Editing a minibinder against CheD

The target was the bacterial probable chemoreceptor glutamine deamidase CheD.

Target sequence: MASLIIGIGDCKLSSDPADVLVTHALGSCIAILIHDPVARVAGLLHYMLPESSLDLDRAARNPFLYADTGIPLLFQNAYDLGAIKSRMVVMAVGGAHMLDVNDTFHIGQRNHQAMRRIFHRAGVQVQKEEIGGKASRTVRIDVGSGRVQLRVSGEPECEMSASSRRKGFSHALQHPDWE

Starting binder: NNLSEEEKERKSLMLMQEFAIMYNEDKEKKDLDVEKLKDFIKENSKHFSEEKKEKMYKSIEIAKEYLEKAKQ

Co-folded model of the target and the binder:
């Protein structure tokens, strides 16, 4: 059993049912959590900024810093482990208004809007969002079960449940690419 | 000033990115360089009101205090 920690601008995946993926201190950043319950693959991405076009050199060095490069790469890495897009359970956590300098730039909102656009274009439905608010969050996913635990700063941990909406769009993947 | 709305938006986004990177790098080291962060704001946010800039400066000070407490 291992607790795998994902930092800012980082991404990890696992198919070991004993693993737990964890990320901390989600202020204006957003964590994307994915799980394929058939392939038993989980992934966790912690991105900080919405668009790579602002600094293409930095995005090339670390695509996980940005929503528009990090999210596709998260899904591609999951596909390499045998995940299938139509089976993915997708959850998003973060994008808070921390009442700090990042709030002055609306970074949380911009990160959320970027995520919404990217998933809309790809036909991916996010099953549950815990976005906004004024508190930092910690989130972890159990690779074996796909259960996601959320802790809002100053509150006890609770489980995130997927909405009643069906998982993702039914989409036949003819390419290994993210879309 | 002669800046278009598009140029103002681009400058704002570049400021947002540069600040977020510096701020998060300092937080990982648990050592905010308050003067560097404030100077960056002063040099790059001339179009912000003085009230908005003061909020930004206060936010940096609060973050510094929080990180100092977390070291204990």

All structures and changes in binding described here came from prediction rather than measurement.

When L13Q and Q17R were modeled together, the complex was destabilized. Both sat in the binder's first helix, where L13 had packed against the target's L54 and R110, and Q17 had touched L49 and L54 and hydrogen-bonded to Y66. The variant had no reliable pose, so its contacts could not be compared, and the starting design remained the parent.

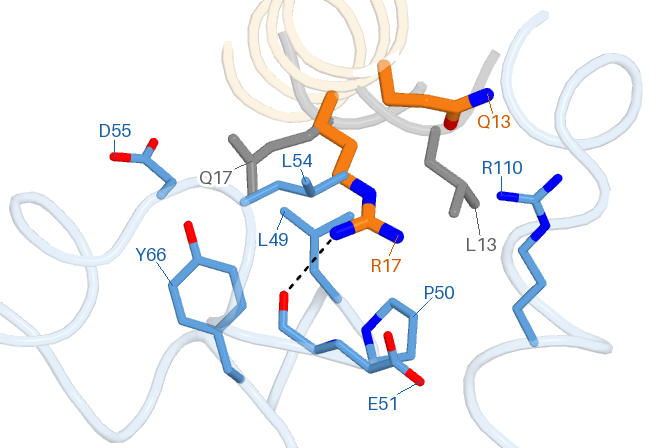
L13Q and Q17R near target L49, L54, Y66 and R110, with old side chains gray, new ones orange and target residues blue. Each close-up shows one of several predicted models, with close polar atoms joined by dashes; the discussion ignores those that don't recur across predictions.

Adding K52N, in the third helix, was predicted to make binding much tighter. The lysine had rested against target T104, which the shorter asparagine only grazed. Elsewhere, binder R10 and Y23 gained hydrogen bonds to the target's S53 backbone and D100, and I21 reached L65, while E9 lost its salt bridge to R110. The benefit may have come from this resettling of the interface. This variant became the parent.

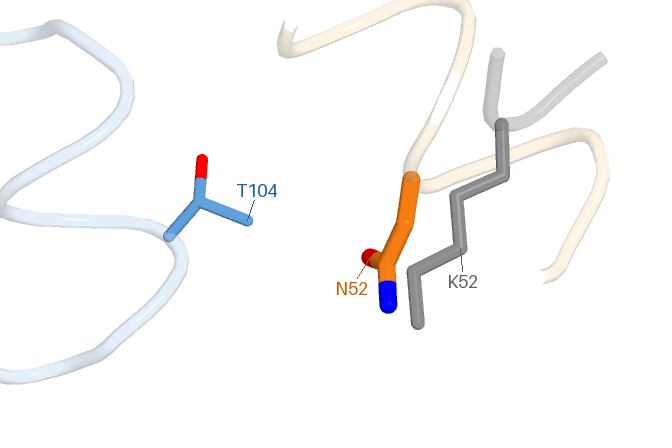
K52N beside target T104, with the old binder overlaid on the new pose.

The L32I variant was computed to bind about as tightly as the parent. Neither side chain at this loop position made lasting contact with the target, and the edit was not kept.

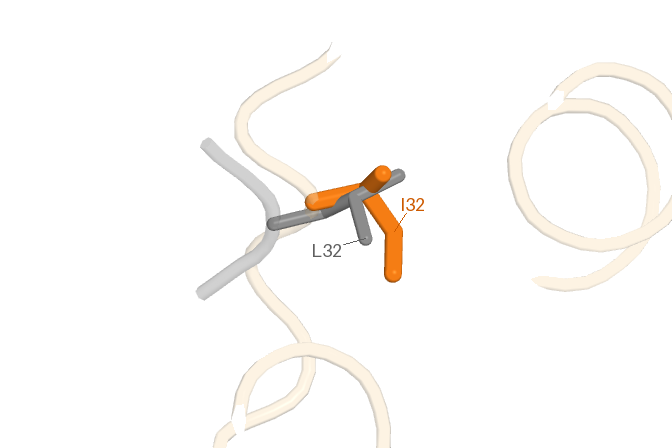
L32I, with no target residue close enough to draw.

With E18R, Y23S and E25A, the design was predicted to be a weaker binder. R18 formed a salt bridge with target D55 but sat near the like-charged R58. Serine lost Y23's hydrogen bond to D100 and its packing on D100 and V101, and alanine lost a faint contact with M48. Binder K27's salt bridge to D100 also disappeared. These losses probably outweighed the new charge pair, and the parent stood.

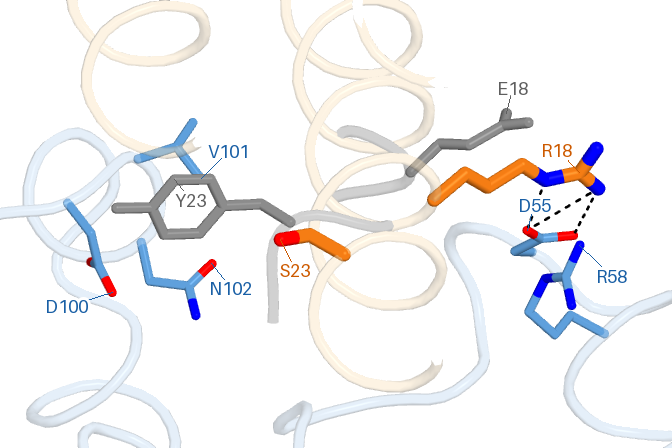
E18R and Y23S with target D55, R58, D100 and V101.

Calculations indicated that A20D, I21R and Y23M together strongly disfavored complex formation. A20 had lightly touched target M48, N102 and I107, I21 had nestled against M48, L49, R58 and L65, and Y23 had engaged D100. No dependable pose emerged. Placing two charges against a largely nonpolar surface was a plausible cause, and the set was dropped.

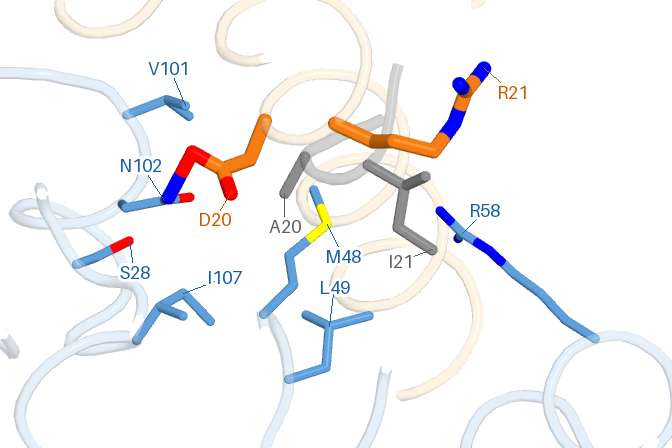
A20D and I21R near target M48, L49, R58 and I107.

When F19I, I21W and Y23H were introduced, predicted binding was greatly weakened. F19 had lain against target V101, beside Y23. Tryptophan may have been too bulky for I21's site, but with three edits and no trustworthy pose, that remained a guess. None was kept.

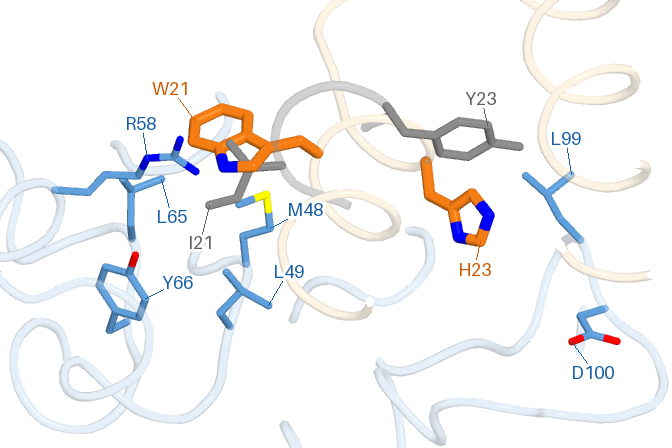
I21W and Y23H near target M48, L49, L65 and D100.

Modeling K55R in the third helix destabilized the complex. Lysine had packed against target T104, and arginine hydrogen-bonded to it instead. The contacts did not explain the decline, and lysine stayed.

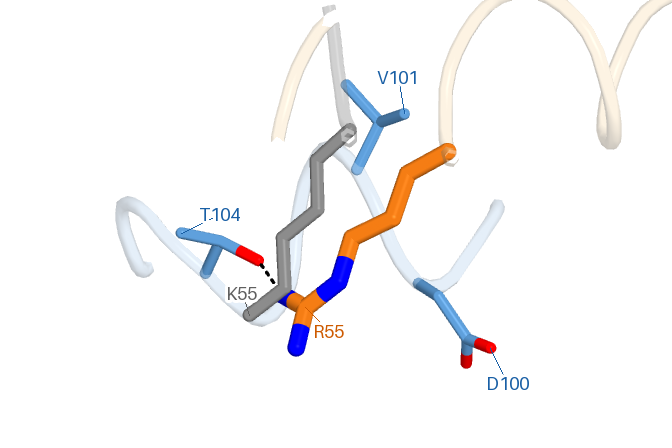
K55R near target D100, V101 and T104.

Adding E9K and A20I was expected to tighten binding. Position 9 made no stable target contact before or after. Where alanine had only brushed the target, I20 packed against V101, F105 and I107, although binder M56 lost touch with F105. Filling that hydrophobic space was the likeliest explanation, but the edits were not tested separately. Both went into the new parent.

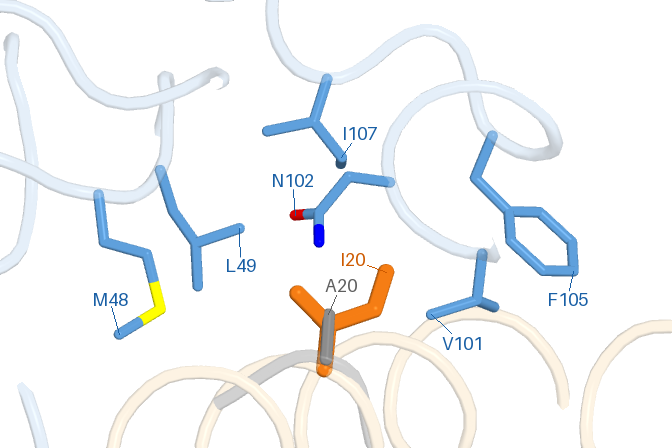
A20I among target V101, N102, F105 and I107.

The K8F variant was predicted to bind far less tightly than the parent. Neither residue at this first-helix position held a contact with the target. Binder R10 lost its hydrogen bond to the S53 backbone, while L13, M56 and S59 gained packing. These indirect shifts did not clearly account for so large a drop, and the parent was unchanged.

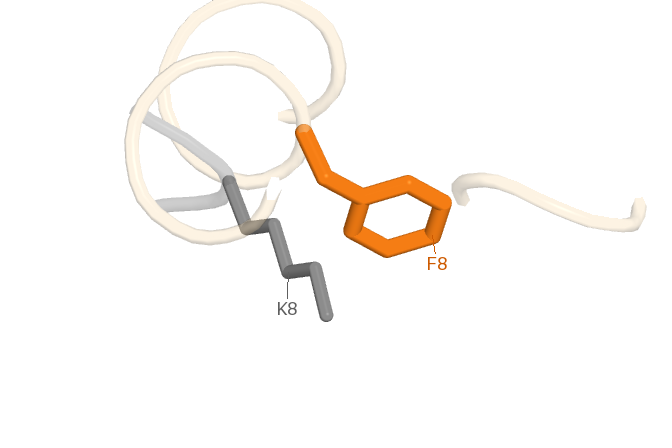
K8F, with no target residue near enough to show.

Carrying F19I and S59Y, the design was a weaker binder in the calculations. I19 kept only a glancing contact with target V101. In the third helix, Y59 spread over L99, D100 and V101 but gave up serine's hydrogen bond to the V101 backbone. Binder Y23 also lost its bond to D100. Extra packing, including some by I20, apparently did not repay these losses, and the pair was discarded.

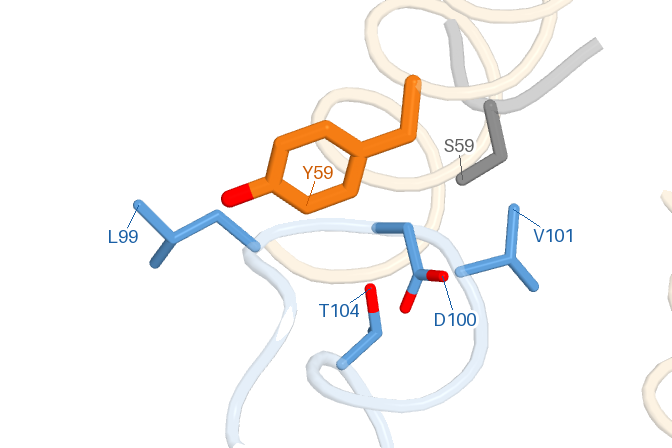
S59Y against target L99, D100 and V101.

The calculations showed R10A, L13M and N24R strongly disfavoring the complex. A10 lost the hydrogen bond to the target's S53 backbone and most contact with L54, while M13 packed on L54 and R110. R24 stayed against M48 but traded asparagine's bond to N102 for one to the backbone of target A25. Binder Q17 and I21 also lost contacts, suggesting a less well-seated first helix. The parent was retained.

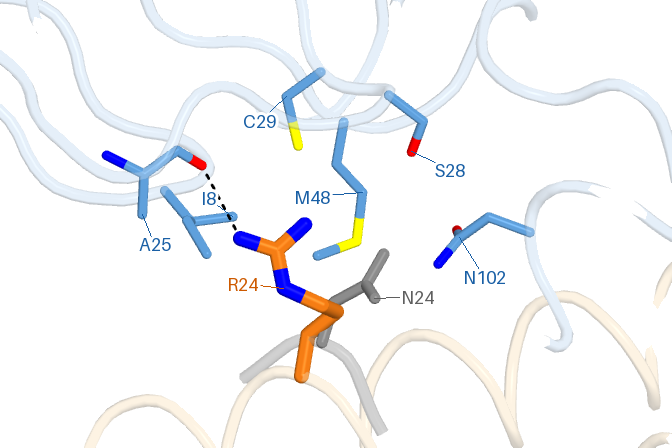
N24R near target A25, M48 and N102.

Introducing F19R, I20M and E28D sharply weakened predicted binding. F19 and I20 had covered target V101, with I20 also reaching F105 and I107, and E28 had packed on I8 and hydrogen-bonded to its backbone. The variant could not be placed with confidence. Arginine seemed a poor match for the valine, though any of the edits could have contributed, and all were dropped.

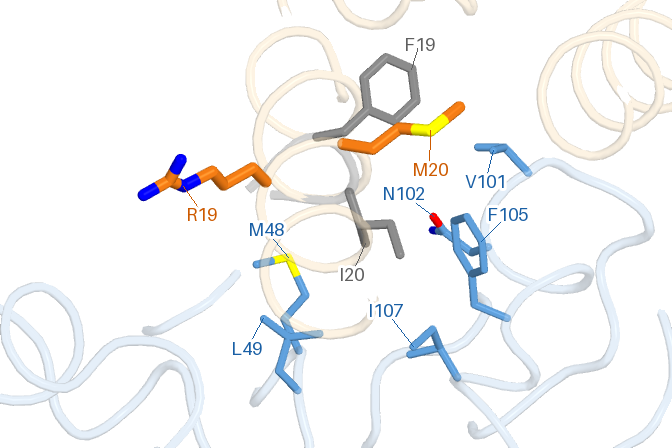
F19R and I20M near target V101, F105 and I107.

When the reversal N52K was modeled, the complex was destabilized. Asparagine had just skimmed target T104 and F105, whereas lysine packed on F105. As in the earlier comparison, the shorter, neutral residue was preferred despite touching less, so N52 stayed.

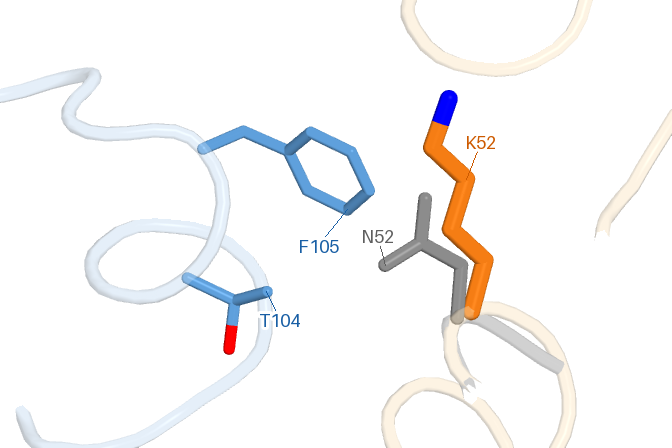
N52K beside target T104 and F105.

Adding I21W, N24Y and S59V was predicted to make binding much weaker. The edits replaced the isoleucine against target M48 and L49 and removed the side chains that had hydrogen-bonded to N102 and the V101 backbone. As with the earlier W21 variant, no credible pose was found, consistent with crowding but not proof of it. The parent stood.

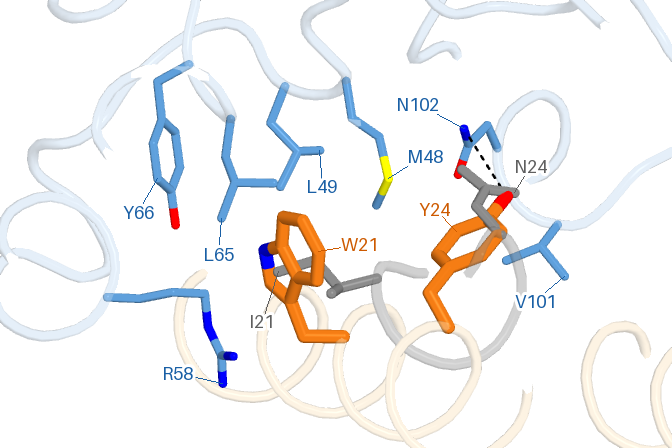
I21W and N24Y near target M48, L49, L65 and N102.

The variant with M16F and I21A was computed to bind far less tightly. F16 packed on target F105, as methionine had. A21, however, hardly reached M48, L49 and R58 and no longer touched L65. That lost packing was the more likely cause, and neither edit was kept.

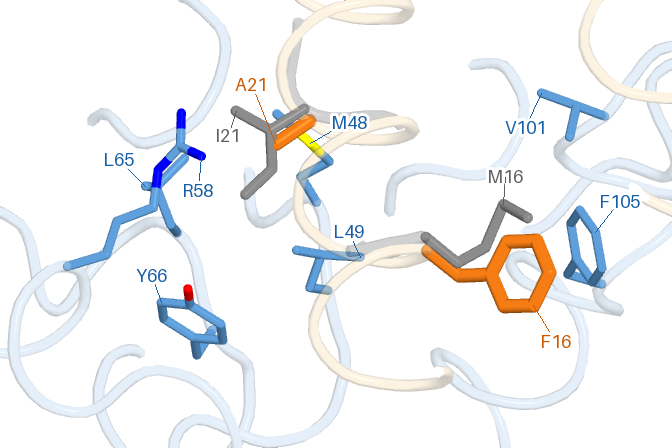
M16F and I21A with target M48, L49, R58, L65 and F105.

With R10T, E18T and K27L, the design was predicted to be about as effective a binder as the parent. T10 lost the bond to the target's S53 backbone, T18 grazed R58 as glutamate had, and L27 lost the salt bridge to D100. Those polar contacts therefore looked dispensable, which also argued against blaming earlier declines on their loss alone. The parent was unchanged.

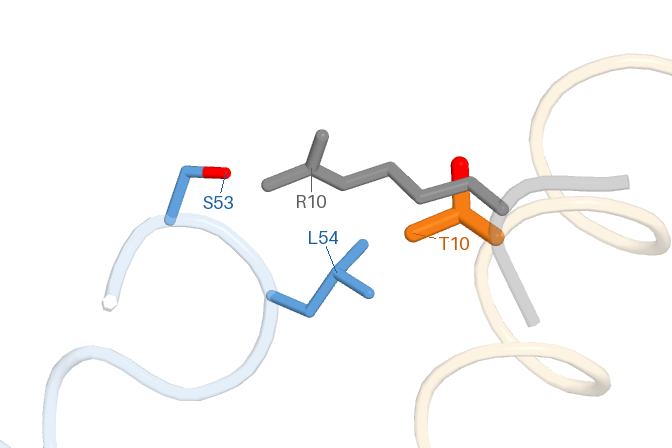
R10T near target S53 and L54.

Calculations indicated that K8F, L13E and K46E together favored complex formation. L13 had scarcely touched target L54, whereas E13 formed a salt bridge with R110. Neither position 8 nor position 46, in the second helix, held a target contact before or after. Binder F48 and M56 regained F105, and I20 reached N102. The charge pair was a plausible source of the gain, especially since K8F alone had fared badly, but it was never isolated. All three edits were kept.

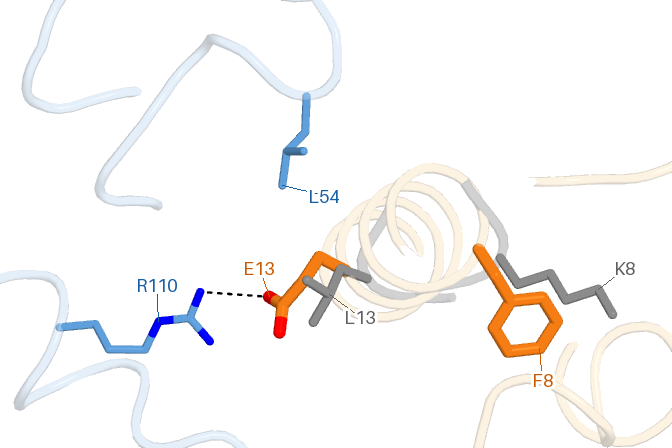
K8F and L13E, shown with target L54 and R110.

That variant was the best overall, carrying K8F, E9K, L13E, A20I, K46E and K52N, and was predicted to bind far better than the start.

Final binder: NNLSEEEFKRKSEMLMQEFIIMYNEDKEKKDLDVEKLKDFIKENSEHFSEENKEKMYKSIEIAKEYLEKAKQ

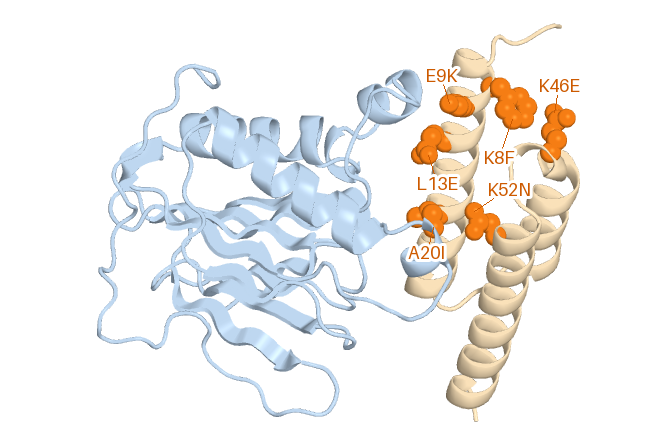
The final complex, with the target pale blue, the binder pale orange and side chains that differ from the start as orange spheres.

Overall, the predictions favored a first helix with hydrophobic side chains fitted to two target patches. Binder I20 covered V101, F105 and I107, supported by M16, F19, F48 and M56, while I21 lay against M48, L49, R58 and L65. Around them, the favored design had hydrogen bonds from binder Y23 to D100, N24 to N102, E28 to the I8 backbone and S59 to the V101 backbone, plus an acidic residue at 13 facing R110. Near target T104 and F105, single edits favored asparagine over lysine at 52 and lysine over arginine at 55, while positions 10, 18, 27 and 32 looked more tolerant.

The predictions argued against charges at 19, 20 or 21, against making I21 much smaller or larger, and against replacing Y23, N24 or S59, though all of those warnings came from combined edits. An added salt bridge, hydrogen bond or patch of packing did not by itself ensure better predicted binding.